The starting design was an antibody Fv modelled against bacterial large ribosomal subunit protein uL24, resting on a charged patch of strands and loops near the target's C-terminus.

Target sequence: MAGSWLLKKDDIVMVMKGRERGKKGKVLAFYPDQDSITVEKLNLYKRHMKPSGQNKGGIVEKEGKIHYSNVLLVCDKCGKGVRVKSKKLEDGSRVRVCRKCGDAIDKI

Starting design: VH: EVQLVESGAEVKKPGSSVKVSCKASGGTTVIVVISWVRQAPGQGLEWMGRILVDEGYTRYAQKFQGRVTITADESTSTAYMELSSLRSEDTAVYYCARSRVTRRHTELRYWGQGTTVTVSS VL: QSALTQPASVSGSLGQSVTISCTGTSSNMGEGHSVSWYQQHPGKAPNLMIYDSNRPSGVSNRFSGSKSGNTASLTISGLQAEDEADYYCSSSKLWLPFVFGGGTKLTVL

Backbone model:
Amino acid sequence: MAGSWLLKKDDIVMVMKGRERGKKGKVLAFYPDQDSITVEKLNLYKRHMKPSGQNKGGIVEKEGKIHYSNVLLVCDKCGKGVRVKSKKLEDGSRVRVCRKCGDAIDKI
Amino acid sequence: EVQLVESGAEVKKPGSSVKVSCKASGGTTVIVVISWVRQAPGQGLEWMGRILVDEGYTRYAQKFQGRVTITADESTSTAYMELSSLRSEDTAVYYCARSRVTRRHTELRYWGQGTTVTVSS
Amino acid sequence: QSALTQPASVSGSLGQSVTISCTGTSSNMGEGHSVSWYQQHPGKAPNLMIYDSNRPSGVSNRFSGSKSGNTASLTISGLQAEDEADYYCSSSKLWLPFVFGGGTKLTVL
Repeated sequence: MAGSWLLKKDDIVMVMKGRERGKKGKVLAFYPDQDSITVEKLNLYKRHMKPSGQNKGGIVEKEGKIHYSNVLLVCDKCGKGVRVKSKKLEDGSRVRVCRKCGDAIDKI
Repeated sequence: EVQLVESGAEVKKPGSSVKVSCKASGGTTVIVVISWVRQAPGQGLEWMGRILVDEGYTRYAQKFQGRVTITADESTSTAYMELSSLRSEDTAVYYCARSRVTRRHTELRYWGQGTTVTVSS
Repeated sequence: QSALTQPASVSGSLGQSVTISCTGTSSNMGEGHSVSWYQQHPGKAPNLMIYDSNRPSGVSNRFSGSKSGNTASLTISGLQAEDEADYYCSSSKLWLPFVFGGGTKLTVL
């Protein structure tokens, strides 16, 4: 799977499988050892945080890992997860473009 | 050196369609983006849409969505703009323009000479 | 009702400097947007004069461009008679639709 080399932090992705299927979110972190990412406010699970010092602990929600193969980059024009390709520009740099409509995925 | 040559002037009746061509010559690039820009008499420039010539992907300004169709024939290096359901307000000069596309810039660097389209009864 | 606001006209005397402004919003001229300036003489196609702060080959160094926040400026120094033309700003971002200002007529007195 050619997963993580196409994704960057802060990309907007759509989950394609599981309980979060069809939902979009921003990529927060990468876990290469597990071919996984976390996506803002998605795949939440509850975790007991132990008391520590002045922190009384309790139950918090954290983003669970989502495998690269279960997400696609979101194309703004298409409004959904899409496959992308890299195109070379006139200055020699490359941009990720939507395979469906040709719009650039790179927003910066 | 990139040059854009447009087809000749057109006189059209309301309700008809016009198709303007834009032939590109010179230079080979890794991506070719052609825009269409029109200018009614005494008015400003108005972007209509663009095409990525090698793949045929288009994007249109909302005002023209449903009436404009931009196509390309990569083998002849020619882009086309067709505007349907013509009205007198569509009387304008129609320019094609090619972007020089880099990560930081997408300016319309090369311009055709313009095609005058007159819509009258 | 152009998305980018330019003055309808400006004037200046031979040899002096003028500045043409172009104002948009953060969504059409903010961070990551590239601003270009086009000169158009009557009956002619537009001609690229400035992209951001750069001049294409063949454009006089009397032309300069800048941008601060959501406002871009074209400055023309040492005004000459041939500078009398219409000037348009535009803003774009990679692949995004182009947005033009309404144009500014420059009169050289």

Residues are numbered sequentially along each chain, without an antibody numbering scheme. In CDR-H2, heavy-chain Asp54 and Glu55 formed salt bridges with target Lys87, and Glu55 also with Lys85, while heavy-chain Arg50 and Arg59 paired with target Asp103. CDR-H3 ran along target Glu90 and Asp91, and CDR-L3 lay against target Leu89, Asp103 and Ala104.

Each round applied two swaps to the parent, the best design up to that point. All structures and outcomes were computed predictions, and none was measured.

## Round 1

Grafting heavy-chain Arg100→Lys and light-chain Trp95→Val onto the parent loosened its predicted grip. The arginine had rested against target Glu90, and the tryptophan against target Leu89, Asp103 and Ala104. The variant could not be placed reliably, so its contacts were unknown. Lysine kept the charge while valine gave up much nonpolar surface, but neither could be blamed alone.

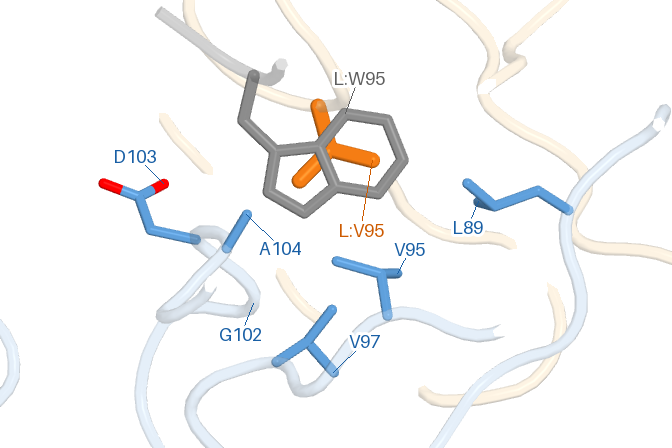
Light-chain Trp95→Val near target Leu89, Asp103 and Ala104, with the old side chain gray, the new one orange and target residues blue. Throughout, dashed lines are the polar contacts of just the one model drawn; some don't hold up in repeat predictions, and the text doesn't count them.

## Round 2

Set against the parent, heavy-chain Tyr57→Lys with Thr102→Ser was computed to be worse. The tyrosine had hydrogen-bonded to the backbone of target Arg99 and covered Lys100 through Gly102, while the threonine had touched target Asp91. No dependable pose emerged. A lysine beside the target's basic residues may have been repelled.

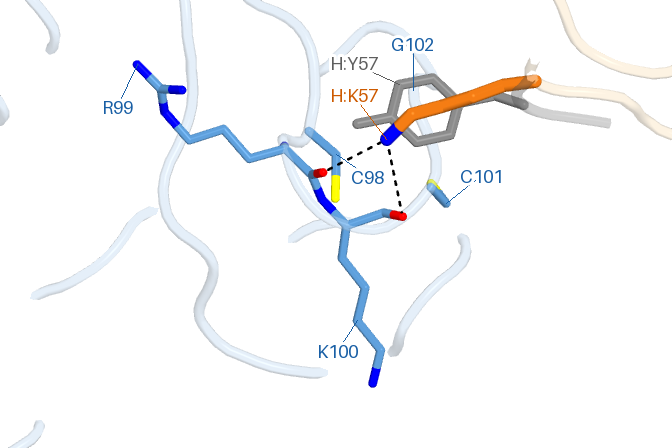
Heavy-chain Tyr57→Lys beside target Cys98 through Gly102.

## Round 3

With heavy-chain Arg100→Ser and Arg103→Pro, predicted binding fell sharply. Arg100 had contacted target Glu90, and Arg103 had hydrogen-bonded through its backbone to target Asp91 and through its side chain to the backbone of target Arg94. The new arrangement was uncertain, but proline, lacking both an amide hydrogen and a long polar side chain, plausibly disrupted those bonds.

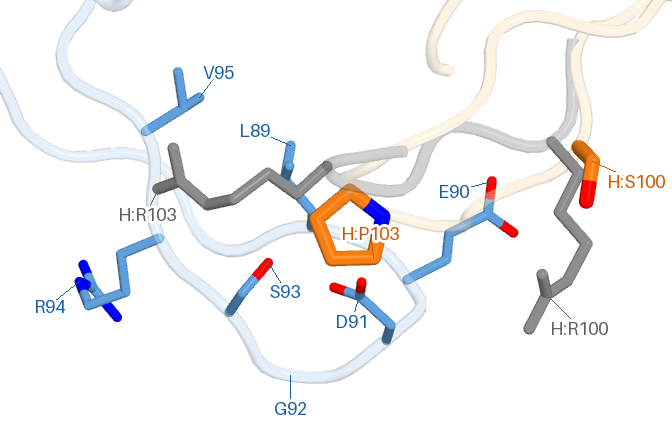
Heavy-chain Arg100→Ser and Arg103→Pro laid onto the parent's pose, near target Glu90, Asp91 and Arg94.

## Round 4

Our calculations indicated that heavy-chain Val101→Ile with Arg103→Asn strongly disfavored complex formation. The valine had paired backbone to backbone with target Glu90, next to the arginine's bonds with target Asp91 and Arg94. With no reliable model, the cause remained an inference: isoleucine might have crowded that pairing, or asparagine fallen short of arginine's reach.

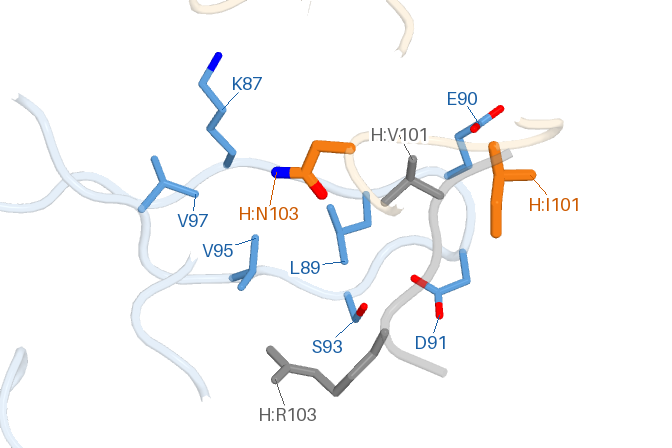
Heavy-chain Val101→Ile and Arg103→Asn laid onto the parent's pose, near target Leu89, Glu90 and Asp91.

## Round 5

Introducing heavy-chain Arg59→His and light-chain Leu94→Arg weakened the parent's modelled hold. Arg59 had formed a salt bridge with target Asp103, and Leu94 had leaned on target Ala104. The variant's contacts were unresolved. A mostly neutral histidine would replace that bridge poorly, and arginine would bring charge to a nonpolar contact.

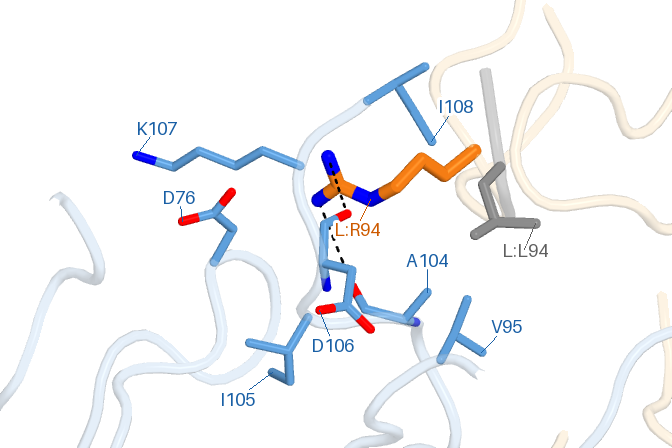
Light-chain Leu94→Arg near target Val95, Ala104 and Ile108.

## Round 6

Compared with the parent, heavy-chain Ser99→Asp with light-chain Trp95→Leu was predicted to be better. Heavy-chain position 99 only grazed target Glu90, before and after. The leucine exchanged tryptophan's packing for glancing contacts with target Val97, Gly102 and Ala104.

The gains lay elsewhere: heavy-chain Ile31, Leu52 and Tyr57 now packed against target Leu89, Lys87 and Arg99, respectively. Removing the bulky ring may have let the heavy chain settle closer, although neither swap was tested alone. Both were carried forward.

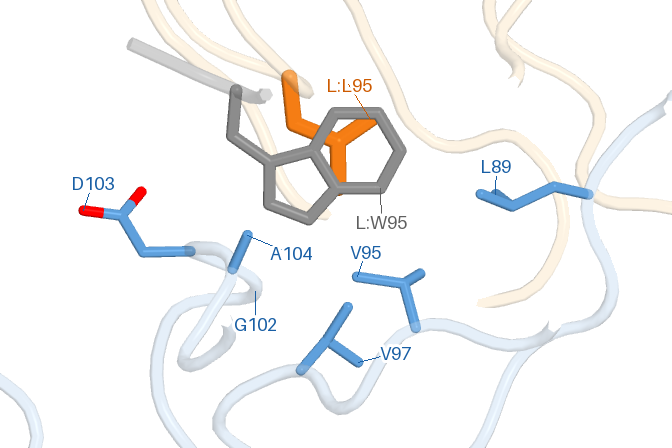
Light-chain Trp95→Leu near target Leu89, Val97, Gly102 and Ala104.

## Round 7

With heavy-chain Tyr57→Trp and Asp99→Ser, expected binding went up. The tryptophan kept the hydrogen bond to the backbone of target Arg99 and the packing on Arg99 and Gly102, trading target Lys100 and Cys101 for Lys85 and Val97. The restored serine still only brushed target Glu90.

Heavy-chain Arg50 also gained hydrogen bonds to the backbones of target Cys101 and Gly102, suggesting a better-seated CDR-H2. This variant became the parent.

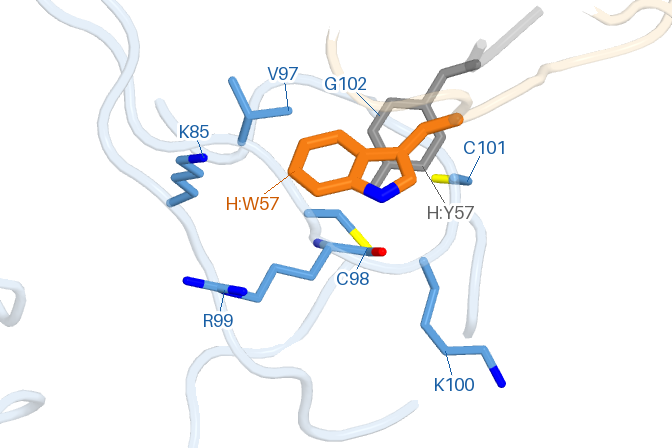
Heavy-chain Tyr57→Trp near target Lys85, Val97, Arg99 and Gly102.

## Round 8

The calculations indicated that heavy-chain Val101→His with light-chain Leu94→Met heavily disfavored the complex. The valine's backbone had bonded to target Glu90, and the leucine had contacted target Ala104 and Ile108. No trustworthy placement was found. Histidine may have upset the extended backbone that valine favors, or flexible methionine may have fitted the nonpolar patch less well.

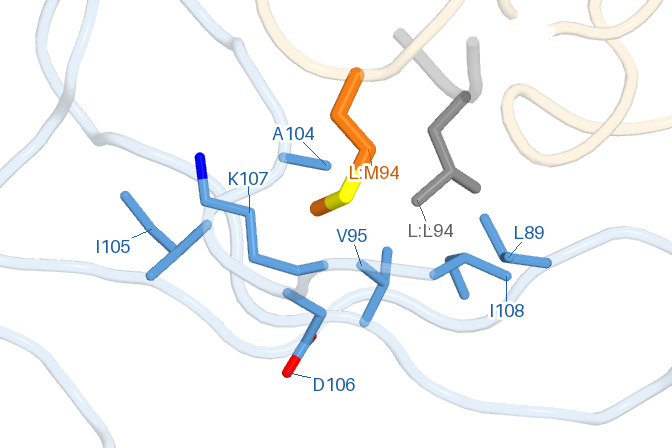
Light-chain Leu94→Met laid onto the parent's pose, near target Ala104 and Ile108.

## Round 9

Putting heavy-chain Arg103→Trp and light-chain Leu96→Lys into the parent greatly loosened its predicted grip. The arginine had linked target Asp91 and Arg94, and the leucine had lain against target Asp103. Although lysine might have complemented that aspartate, no convincing pose resulted. A rigid indole probably could not reproduce arginine's hydrogen bonding.

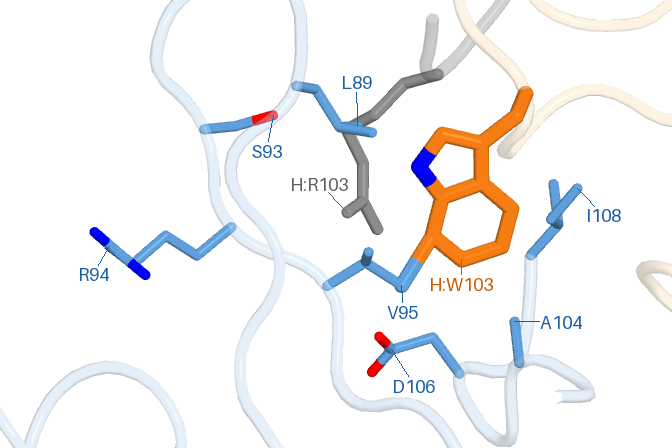
Heavy-chain Arg103→Trp near target Ser93, Arg94 and Asp106.

## Round 10

Relative to the parent, heavy-chain Arg50→Tyr with Arg103→Met was computed to be far worse. Arg50 had held target Asp103 and the backbones of Cys101 and Gly102, while heavy-chain Arg103 had reached the backbone of target Arg94. The new contacts could not be established, but each swap removed a charged hydrogen-bond donor, a likely cost where the target offered oxygen atoms.

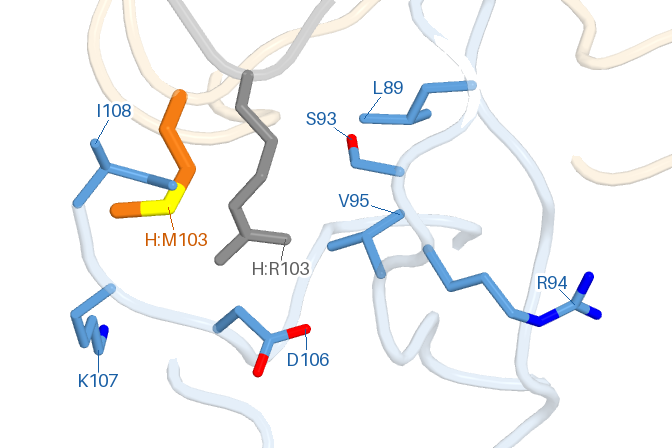
Heavy-chain Arg103→Met laid onto the parent's pose, near target Ser93, Arg94 and Asp106.

## Round 11

After heavy-chain Trp57→Ala and Arg100→His, predicted binding rose. The alanine touched only target Cys101, giving up the tryptophan's broad packing and hydrogen bond. The histidine sat against target Glu90, as the arginine had.

Heavy-chain Leu52 gained contact with target Val97 and Gly102, and heavy-chain Glu55 formed a salt bridge with target Arg99. The ring had covered those same residues, so its removal may have opened them to its neighbors, though the histidine could also have contributed. Heavy-chain Val101 lost a hydrogen bond to target Glu90 but kept the backbone pairing, and light-chain Leu96 left target Asp103. Both swaps were kept.

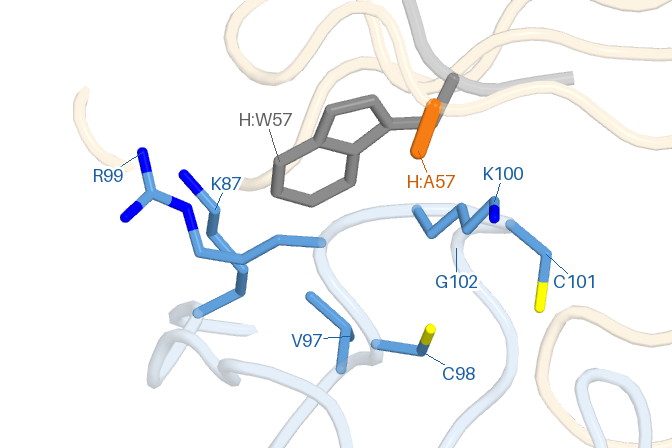
Heavy-chain Trp57→Ala near target Val97, Arg99, Cys101 and Gly102.

## Round 12

By our calculations, heavy-chain Arg98→Ser with Val101→Ala strongly disfavored association. Both original residues had engaged target Glu90, the arginine by a salt bridge and the valine through its backbone, and the valine had also touched target Leu89. The variant's position was uncertain. Losing the charge and trimming the packing may have undermined the loop's hold around that glutamate.

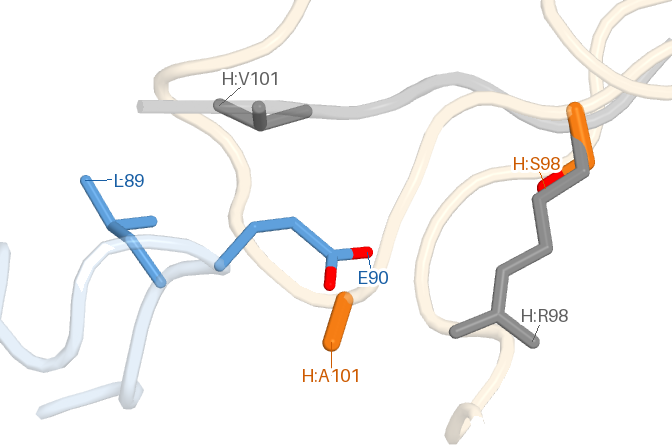
Heavy-chain Arg98→Ser and Val101→Ala laid onto the parent's pose, beside target Leu89 and Glu90.

## Round 13

Grafting heavy-chain His100→Tyr and light-chain Leu94→Phe onto the parent greatly weakened its modelled grip. The tyrosine stayed on target Glu90, and the phenylalanine kept target Ala104 and Ile108 while adding Leu89 and Val95. Heavy-chain Glu55 also reached target Val97.

However, heavy-chain Arg50 lost its hydrogen bonds to the backbones of target Cys101 and Gly102, along with its packing on Gly102. The larger rings may have shifted the Fv, gaining nonpolar contact at the expense of more valuable polar bonds.

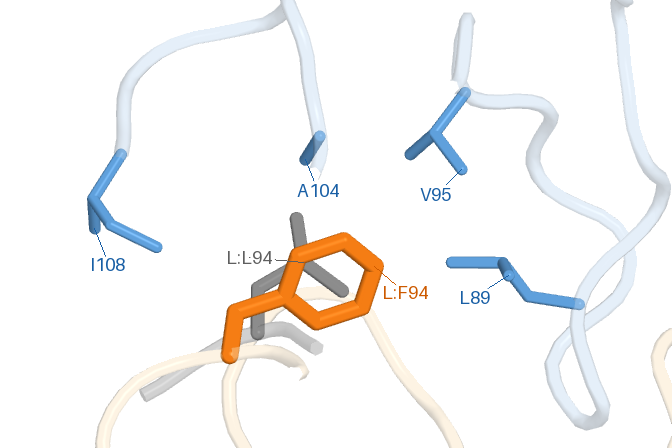
Light-chain Leu94→Phe near target Leu89, Val95, Ala104 and Ile108.

## Round 14

Against the parent, light-chain Leu95→Ala with Pro97→Gly came out worse in the predictions. Position 95 lost its contact with target Ala104, while position 97 had no consistent partner either way. Heavy-chain Arg50 lost its bond to the backbone of target Gly102, and heavy-chain Arg59 its contact with target Cys101. A smaller, more flexible CDR-L3 may have supported those arginines less well.

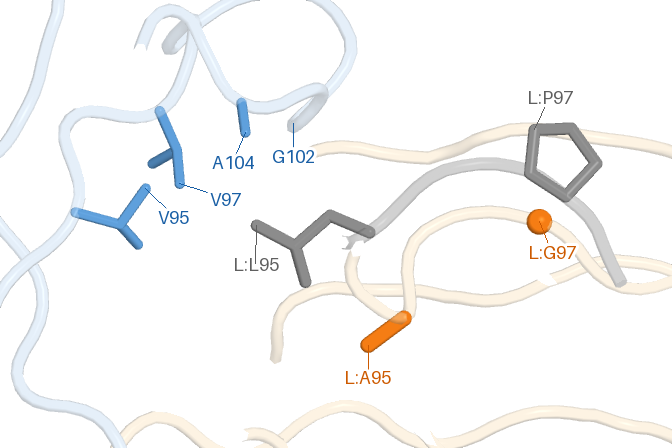
Light-chain Leu95→Ala and Pro97→Gly with target Val95, Val97, Gly102 and Ala104.

## Round 15

With heavy-chain Leu52→Met and Val101→Lys, expected binding dropped steeply. The leucine had nestled against target Val97 and Gly102, and the valine had touched target Leu89 while pairing with Glu90. No reliable complex was predicted. Placing a charge against target Leu89 was plausibly costly, though methionine could also have disturbed the fit.

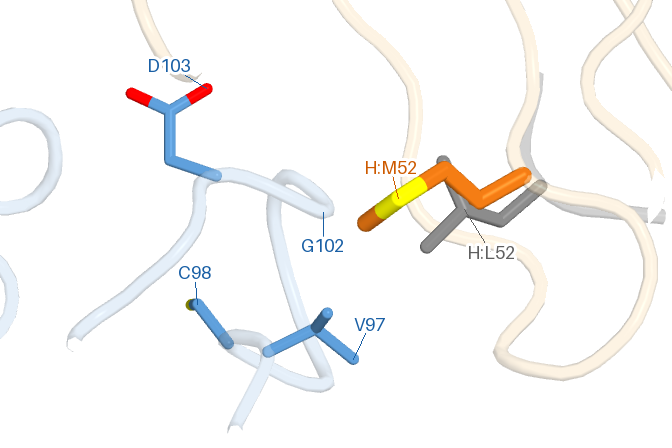
Heavy-chain Leu52→Met laid onto the parent's pose, near target Val97 and Gly102.

## The final design and what the predictions favored

The best design came from round 11 and was predicted to bind far better than the start. Its net changes were heavy-chain Tyr57→Ala and Arg100→His, and light-chain Trp95→Leu.

Final design: VH: EVQLVESGAEVKKPGSSVKVSCKASGGTTVIVVISWVRQAPGQGLEWMGRILVDEGATRYAQKFQGRVTITADESTSTAYMELSSLRSEDTAVYYCARSHVTRRHTELRYWGQGTTVTVSS VL: QSALTQPASVSGSLGQSVTISCTGTSSNMGEGHSVSWYQQHPGKAPNLMIYDSNRPSGVSNRFSGSKSGNTASLTISGLQAEDEADYYCSSSKLLLPFVFGGGTKLTVL

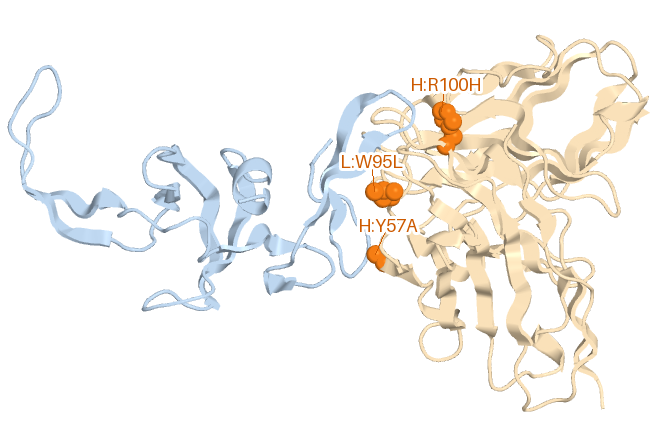
The whole final complex, with the target pale blue, the binder pale orange and side chains that differ from the start as orange spheres.

The predictions favored arginines facing the target's acids: heavy-chain Arg50 and Arg59 at target Asp103, heavy-chain Arg98 at target Glu90, and heavy-chain Arg103 at target Asp106 and the Arg94 backbone. Acidic heavy-chain Asp54 and Glu55, which were never varied, complemented the target's patch of Lys85, Lys87 and Arg99.

Between these charges, modest aliphatic side chains fared best: heavy-chain Val101 on target Leu89 with its backbone paired to Glu90, heavy-chain Leu52 on target Val97, and light-chain Leu94 and Leu95 around target Ala104. Heavy-chain position 57 accepted an aromatic ring but did not need one, and the best combination put alanine there and histidine at heavy-chain 100.

Because swaps came in pairs, preferences at single positions remained inferences. Overall, the predictions argued against replacing heavy-chain Val101 or the salt-bridging arginines, placing positive charge at nonpolar contacts or near target Arg99, shrinking light-chain 95 below leucine, and adding bulk at the cost of heavy-chain Arg50's bonds to the target backbone.